# Nanobody substitutions against a uracil-DNA glycosylase

The binder covers a surface formed by a loop and helix near the N-terminus of uracil-DNA glycosylase from Brevibacillus brevis, together with a helix from much later in the chain. The patch mixes nonpolar side chains with charged ones, mostly acidic.

Target sequence: MTTILQNDWAPVLADEFEKPYYVKLRQTLKEEYQTQTIYPDMFHIFTALHLTEYQNAKVVILGQDPYHGPGQAHGLSFSVKPGIKPPPSLVNIYKELKSDVGFEIPQHGYLNHWAKQGVMMLNTVLTVRRGTPNSHKDIGWETFTDRIIHLLNDRETPLVFILWGKHAQEKAAFIDRNKHFVIASPHPSPFSANRGFFGSRPFSRTNEFLRSRGLQEIDWQLPMQVEEE

Starting nanobody (VHH): EVQLLESGGGEVQPGGSLRLSCAASGFTISSVSMHWYRQAPGKQREWVSTITRLGFTFYAESVKGRFTISRDNAKNTLYLQMSSLRAEDTAVYYCARQDGGNLGAFVWGQGTLVTVKP

The two are predicted to dock like this:
């Protein structure tokens, strides 16, 4: 399993990779990749960590597990590869972006531009079997991503946590709300978006907080054309 | 109690080599992951390399292929072998371990200065 980190996540996660639960997780994944169709491909499991360095993270958005359809997942929550139409939750995210910050909606759902600016888009489970959502729940990913969220909580510099839906809010319930800014709302899925996701203004509220702390704001506008990196 | 003491810094020409040492006391160096960081004047401290408890190594992209982290467990000493040095490698180099009580916090040495002459 390729787990080579080339940024500042490496020192803070080094010990985690050697804990018994992670050793078992790595073995399970090796078997799963050999015998099943697993998403994302193994080289993209840690895209969120590769694109958003530990000390440069400014915003955290949590997802549950990767998209389970062919060609979709590439290691960022809510994001799909170039050439894939935005899924329903991302369509609603784009609608709120338009009303909140005047976002011009692109034809793609590739969110690398946000991640490179410090938007940590992390699923709590990092792999999935094709066609079977939550198929890698409870194999150890939750322990690993709990550690990542704890490390972000312990950052000296404050972060914005955007917590969509009950699952994300429960996952991050321990966050120090005196240090960090938490924006909680219903999930952007079509089932829940009309129950308070629309109008929650998470994107402008994030930038208001970052500006108040002297931090560079997020340019939420995506390029209209993208290529897979 | 826990102490880290770096040495081996100095001036070197571009393309040259240096070997940094970090003498550890108050703990067994192989019981934790050990790290090298550096800080250039006016810049934030940045991660350079890690060696894990089990001996696996990680490198920042900017130094991969030029720097090698290692340790001598009998001497309780961490090393950084630097080669093909460049002007941008000029910095104070620190060894570090994680603070056992605080996630994301580190115990640091005092640092050793590496200067790559223009």
């Amino acid at each position: 399993m390729t787990t080579i980190l080339q940024n500042d996540w490496a020192p803070v996660l080094a010990d985690e990779f050697e804990k018994p639960y992670y050793v078992k997780l790595r073995q399970t994944l090796k078997e799963e990749y050999q015998t099943q169709t697993i998403y994302p491909d193994m080289f993209h499991i840690f895209t969120a960590l590769h694109l958003t360095e530990y000390q440069n993270a400014k915003v955290v958005i949590l997802g549950q597990d990767p998209y389970h359809g062919p060609g979709q997942a590439h290691g960022l929550s809510f994001s799909v590869k170039p050439g894939i139409k935005p899924p329903p939750s991302l369509v609603n995210i784009y609608k709120e972006l338009k009303s909140d910050v005047g976002f011009e909606i692109p034809q793609h759902g590739y969110l690398n531009h946000w991640a490179k600016q410090g938007v940590m888009m992390l699923n709590t489970v990092l792999t999935v079997r094709r066609g079977t959502p939550n198929s890698h729940k409870d194999i150890g990913w939750e322990t690993f991503t709990d550690r990542i969220i704890h490390l972000l909580n312990d950052r000296e510099t404050p972060l914005v946590f955007i917590l969509w839906g009950k699952h994300a809010q429960e996952k991050a319930a321990f966050i120090d709300r005196n240090k960090h800014f938490v924006i909680a709302s219903p999930h952007p899925s079509p089932f829940s978006a009309n129950r308070g996701f629309f109008g929650s203004r998470p994107f402008s509220r994030t930038n208001e907080f970052l500006r108040s702390r002297g931090l560079q704001e997020i340019d939420w506008q995506l390029p209209m054309q993208v290529e897979e990196e | 109690e826990v102490q880290l003491l770096e040495s081996g810094g100095g001036e070197v020409q571009p393309g040259g080599s240096l070997r940094l040492s970090c003498a550890a006391s108050g703990f067994t160096i192989s019981s934790v992951s050990m790290h090298w960081y550096r800080q250039a004047p006016g810049k934030q401290r940045e991660w350079v390399s890690t060696i894990t408890r089990l001996g696996f190594t990680f490198y920042a992209e900017s130094v991969k292929g030029r720097f090698t982290i290692s340790r001598d467990n009998a001497k309780n000493t961490l090393y950084l072998q630097m080669s093909s040095l460049r002007a941008e490698d000029t910095a104070v180099y620190y060894c570090a371990r994680q603070d056992g009580g605080n996630l994301g916090a580190f115990v640091w040495g005092q640092g050793t200065l590496v200067t790559v002459k223009p």

All structures and outcomes here are computed predictions rather than experimental measurements. Numbering runs sequentially along each chain and follows no antibody scheme.

At the start, the binder's His35, Tyr37, Trp47 and Phe106 gather around target Pro11, and binder Ser33 hydrogen-bonds to target Asp15. The binder's CDR2 loop engages target Glu18, while its CDR3 loop reaches target Arg147, His150 and Asp154. Every substitution below is in the binder.

## 1. F56M + G104A + A105G

In CDR2, binder Phe56 only grazes target Glu18. In CDR3, Gly104 brushes target Tyr54 and Leu151, and binder Ala105 has no stable contact. The candidate is far superior by the score and becomes the running best.

Met56 lies against target Phe17 and Glu18, while binder Thr52 gains target Ala14 and binder Phe58 gains target Phe17. Binder Arg53 moves its salt bridge from target Glu18 to Asp15. Neither new CDR3 residue holds a contact. Flexible methionine may let CDR2 settle against the helix, though its effect is not isolated.

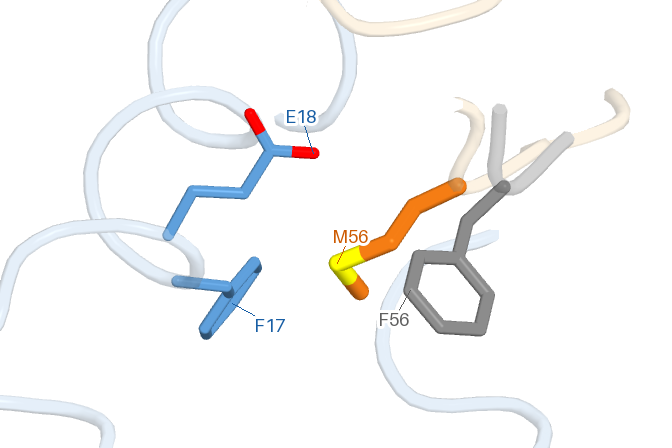
F56M beside target Phe17 and Glu18, with the old side chain gray, the new one orange and target residues blue. In every panel, a dashed line is a polar contact in that particular model; the text follows the consensus of the predictions, so the two can differ.

## 2. M56F + A104G

Binder Met56 rests on target Phe17 and Glu18, while binder Ala104 has no lasting partner. Reverting both brings a large predicted loss.

The binder cannot be placed reliably, so contacts offer no explanation. Only A105G remains from candidate 1, and it is evidently insufficient alone.

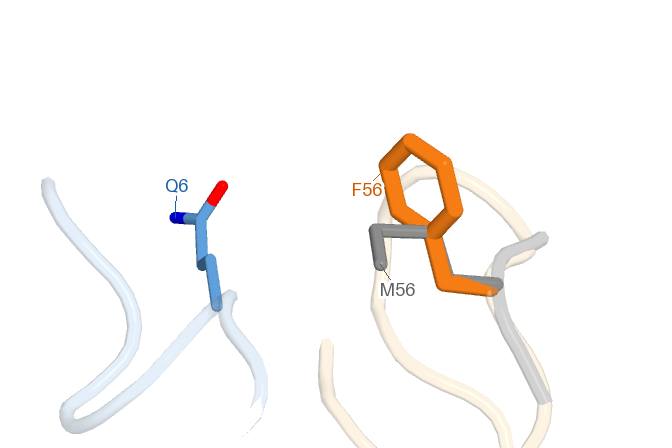
M56F with target Gln6, the previous binder superposed on the new pose.

## 3. L54R + F58K

In CDR2, Leu54 contacts target Glu18 and makes a backbone hydrogen bond to it. Binder Phe58 covers target Ala10, Ala14 and Phe17. By the score, this pair is far inferior to the running best.

No trustworthy pose emerges. Putting charged lysine on a nonpolar patch is a plausible cause, but Arg54 may share responsibility.

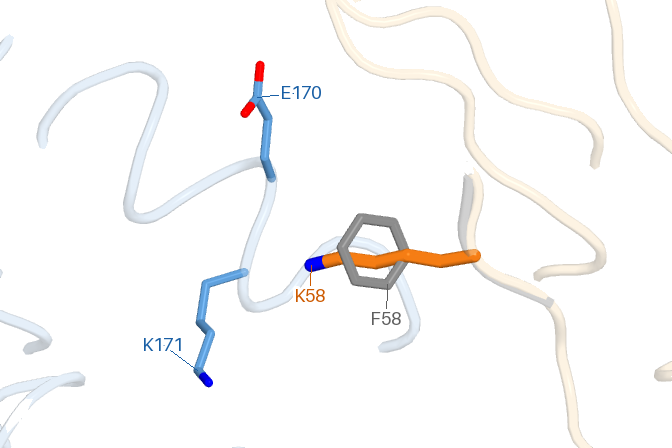
F58K with target Glu170 and Lys171, the previous binder superposed on the new pose.

## 4. M56F + G105A

This candidate replaces Met56, which touches target Phe17 and Glu18, and binder Gly105, which stays unengaged. The result is a predicted loss.

Phe56 hardly reaches target Glu18, and binder Thr52 leaves target Ala14. Binder Arg53 returns its salt bridge to target Glu18 without rescuing the design. The rigid ring may disturb how CDR2 sits.

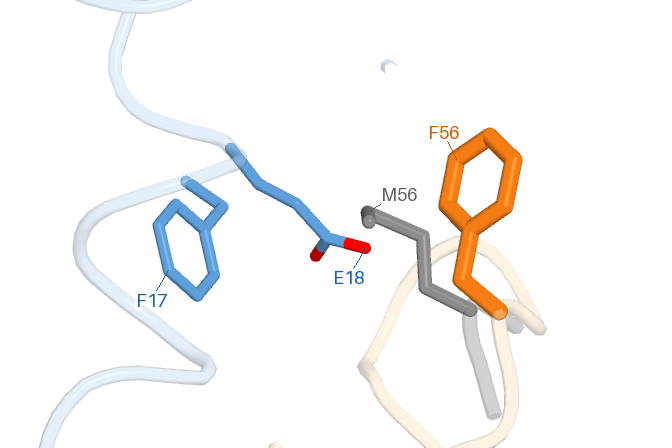
M56F beside target Phe17 and Glu18.

## 5. I29V + G55L + L103P

Binder Ile29 in CDR1 has no persistent contact, binder Gly55 skims target Glu18, and binder Leu103 leans on target Gln55. The score is essentially unchanged, so candidate 1 remains the running best.

Val29 and Leu55 behave like their predecessors, and Pro103 lightly touches target Arg147, Leu151 and Asp154. Added packing elsewhere may offset the lost salt bridge from binder Arg53 to target Asp15.

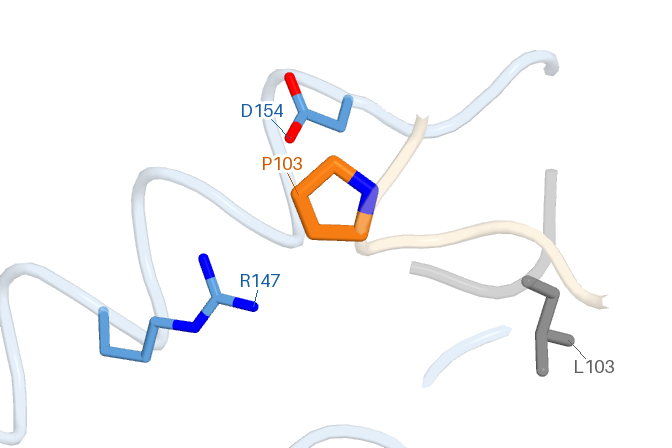
L103P with target Arg147 and Asp154, the previous binder superposed on the new pose.

## 6. Q98K + D99E

In CDR3, Gln98 grazes target Pro11, Val12 and Asp15, while binder Asp99 holds no contact. A slight predicted gain makes this the running best.

Lys98 sits near target Arg147, a normally unfavorable pairing of like charges, and binder Glu99 stays unengaged. The benefit may be indirect: binder Leu103 now meets target His150 and Asp154, and binder Ala104 meets target Tyr54.

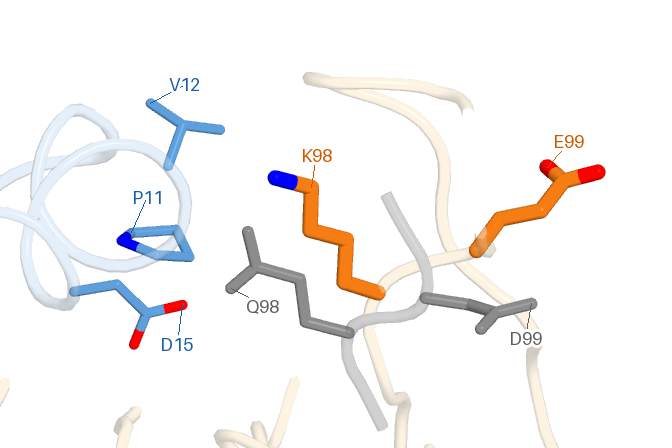
Q98K + D99E with target Pro11, Val12 and Asp15.

## 7. G55L + L103P

Binder Gly55 brushes target Glu18, and binder Leu103 lies against target His150 and Asp154. The candidate scores level with the running best and is not kept.

Leu55 remains peripheral, and Pro103 retains target Asp154. CDR2 picks up target Met1 and Leu5 while CDR3 gives up packing against target Tyr54 and Pro11, perhaps an even trade.

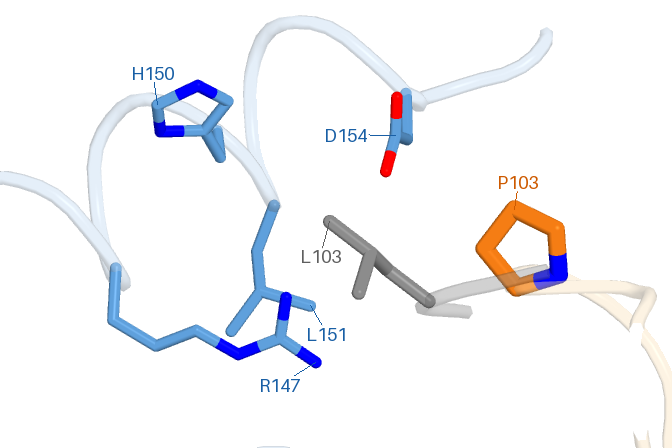
L103P with target Arg147, His150, Leu151 and Asp154.

## 8. G55L + N102R + L103P

The same two substitutions, near target Glu18 and Asp154, are joined by one at binder Asn102, which has no stable partner. This combination is slightly superior by the score and becomes the running best.

Pro103 contacts target Asp154 and forms a backbone hydrogen bond to target Arg147. Comparison with candidate 7 points to N102R for the small difference. Arg102 itself holds no contact, so an effect on loop shape or overall charge is only a guess.

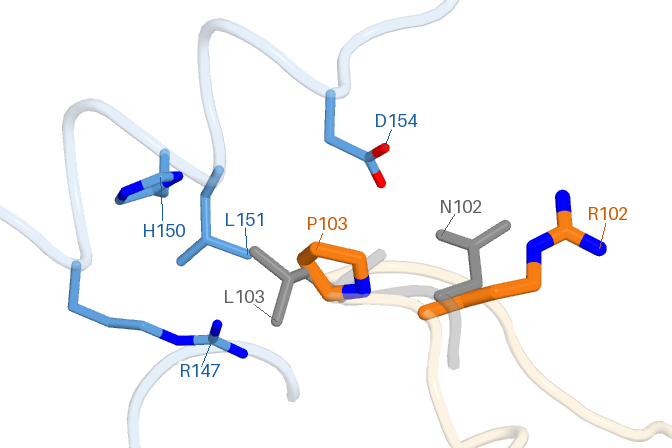
L103P + N102R with target Arg147, His150, Leu151 and Asp154.

## 9. M56F + K98Q + P103F

Met56 covers target Phe17 and Glu18, binder Lys98 neighbors target Arg147, and binder Pro103 engages target Arg147 and Asp154. Replacing all three produces a large predicted loss.

Phe103 spreads over target Arg147, His150, Leu151 and Asp154, and binder Gln98 removes the like-charge pairing. However, binder Phe56 makes only marginal contact, and both Thr52 and Phe58 of the binder lose target Ala14. The fit of CDR2 may matter more than added CDR3 contact.

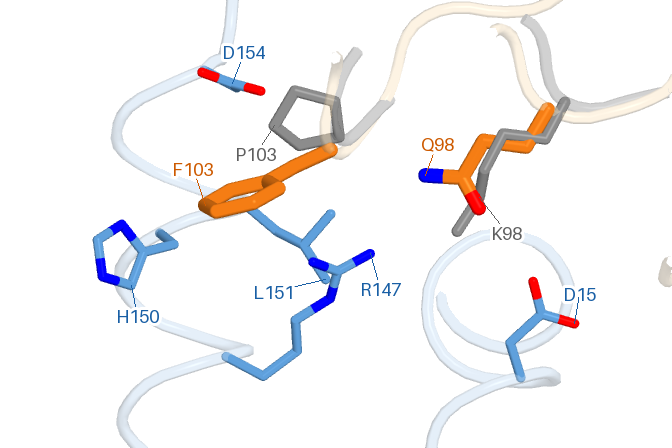
P103F + K98Q with target Asp15, Arg147, His150, Leu151 and Asp154.

## 10. R53E + M56K

In the running best, Arg53 only skims target Glu18, whereas binder Met56 rests on target Phe17 and Glu18. The candidate is inferior by the score.

Neither new side chain packs firmly, and the backbone hydrogen bonds from binder Leu54 and Pro103 disappear. Binder Glu53 may be repelled by the acidic helix.

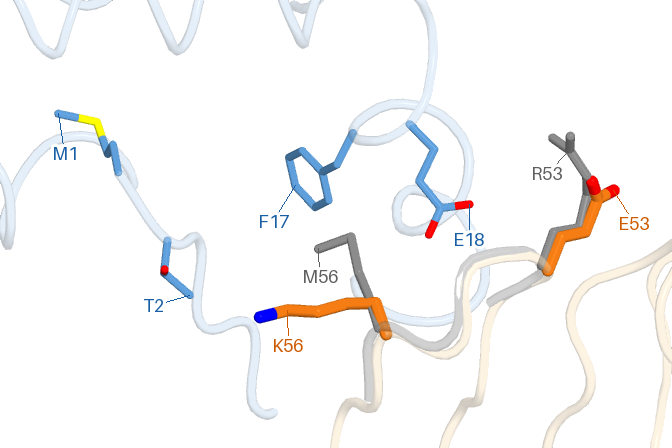
M56K + R53E with target Met1, Thr2, Phe17 and Glu18.

## 11. R53K + M56K + Y59Q

Binder Arg53 and Met56, both beside target Glu18, change along with binder Tyr59, which grazes target Leu5 and Gln6. There is no clear predicted change, and the running best stays.

Lys53 and Gln59 keep the same light contacts. Lys56 loses methionine's packing, although CDR3 adds some against target Leu151 and Asp154. Methionine is therefore replaceable in this setting, which casts suspicion on R53E in candidate 10 without isolating it.

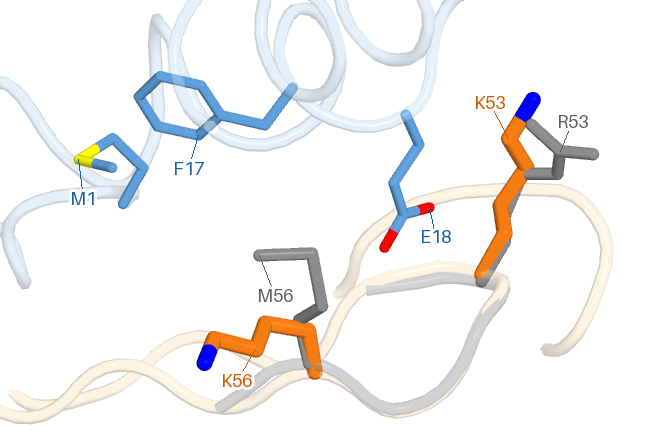
M56K + R53K with target Met1, Phe17 and Glu18.

## 12. M56D + T57I + G100P

Of binder Met56, Thr57 and Gly100, only the methionine has steady partners, target Phe17 and Glu18. These substitutions give a predicted loss.

Asp56 places a negative charge beside target Glu18, and binder Thr52 and Phe58 lose target Ala14. Repulsion is a likely contributor, though binder Ile57 and Pro100, both without contacts, could alter their loops.

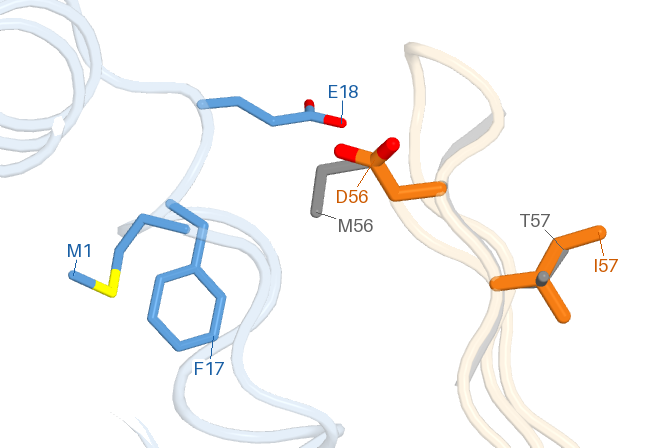
M56D + T57I with target Met1, Phe17 and Glu18.

## 13. M56F + G105A

The pair from candidate 4 is applied to the running best, where Met56 touches target Phe17 and Glu18 and binder Gly105 is unengaged. It proves inferior by the score.

Phe56 packs against target Glu18 but not Phe17, binder Ala105 brushes target Asp154, and binder Thr52 loses target Ala14. New salt bridges from binder Arg53 and Arg102 apparently fail to compensate.

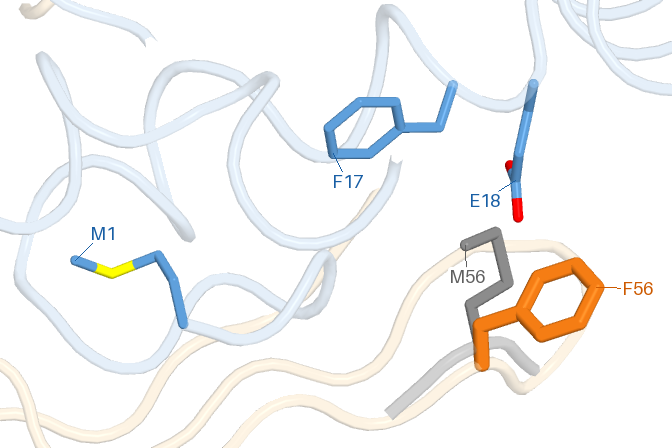
M56F with target Met1, Phe17 and Glu18.

## 14. M56F + K98L + E99D

Met56 sits on target Phe17 and Glu18, binder Lys98 lies near target Arg147, and binder Glu99 has no regular partner. A predicted loss follows.

Leu98 trades the like-charge pairing for contact with target Pro11, but binder Tyr37 loses that proline, possibly through crowding. Binder Phe56 scarcely meets target Glu18, and binder Thr52 again leaves target Ala14.

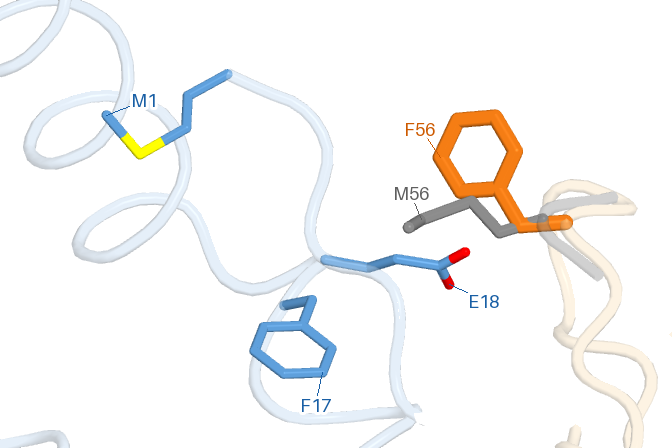
M56F beside target Met1, Phe17 and Glu18.

## 15. M56F + P103L + A104G

Met56 contacts target Phe17 and Glu18, and binder Pro103 engages target Arg147 and Asp154. Binder Ala104 touches target Tyr54 and makes a backbone hydrogen bond to target Asp154. By the score, the candidate is inferior.

Phe56 keeps only target Glu18, binder Leu103 keeps only target Asp154, and binder Gly104 disengages. Binder Thr52 also loses target Ala14, so looser seating of both loops may contribute.

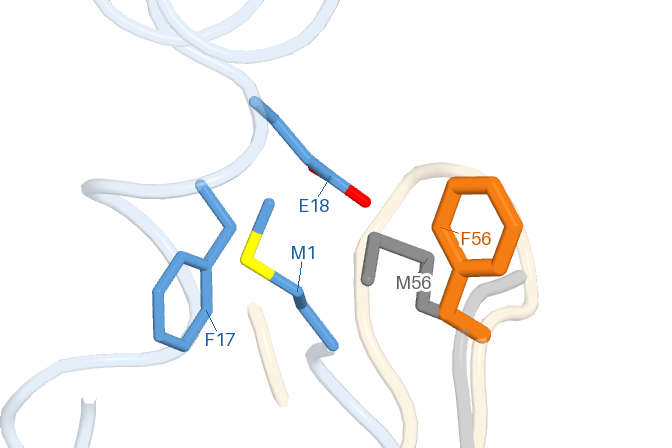
M56F shown with target Met1, Phe17 and Glu18.

## The resulting design

Candidate 8 is the overall best, carrying G55L + F56M + Q98K + D99E + N102R + L103P + G104A + A105G. It is far superior to the start by the score, and its interface is predicted with confidence.

Final sequence: EVQLLESGGGEVQPGGSLRLSCAASGFTISSVSMHWYRQAPGKQREWVSTITRLLMTFYAESVKGRFTISRDNAKNTLYLQMSSLRAEDTAVYYCARKEGGRPAGFVWGQGTLVTVKP

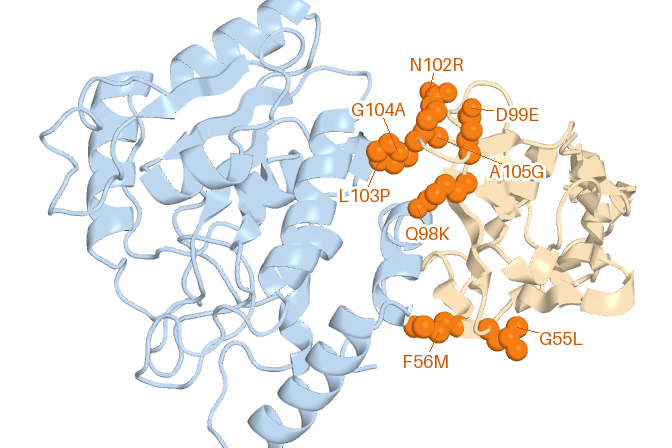
The whole final complex, with the target pale blue, the binder pale orange and side chains that differ from the start as orange spheres.

## What this target wants from a binder

The predictions favor a binder fitted closely to the N-terminal helix. Binder His35, Tyr37, Trp47 and Phe106 supply rings around target Pro11. Small hydroxyl side chains at binder positions 33 and 52 hydrogen-bond to target Asp15 and Glu18. None of these positions is varied, so their roles rest on the modelled structure alone.

In CDR2, the predictions favor Leu54, flexible Met56 and aromatic Phe58, the last covering target Ala10, Ala14 and Phe17. In CDR3, they favor a loop with Pro103 and small Ala104, which make backbone hydrogen bonds to target Arg147 and Asp154. Leucine does about as well as proline at binder position 103, and Arg102 adds a slight, unexplained benefit.

The predictions disfavor acidic residues at binder positions 53 and 56, the charged pair L54R + F58K, and phenylalanine at 56, although no single substitution among these is tested alone. Lysine at 56 is tolerated in one combination. Extra salt bridges repeatedly appear in inferior candidates, so they look like a poor exchange for close packing against target Ala14 and Phe17.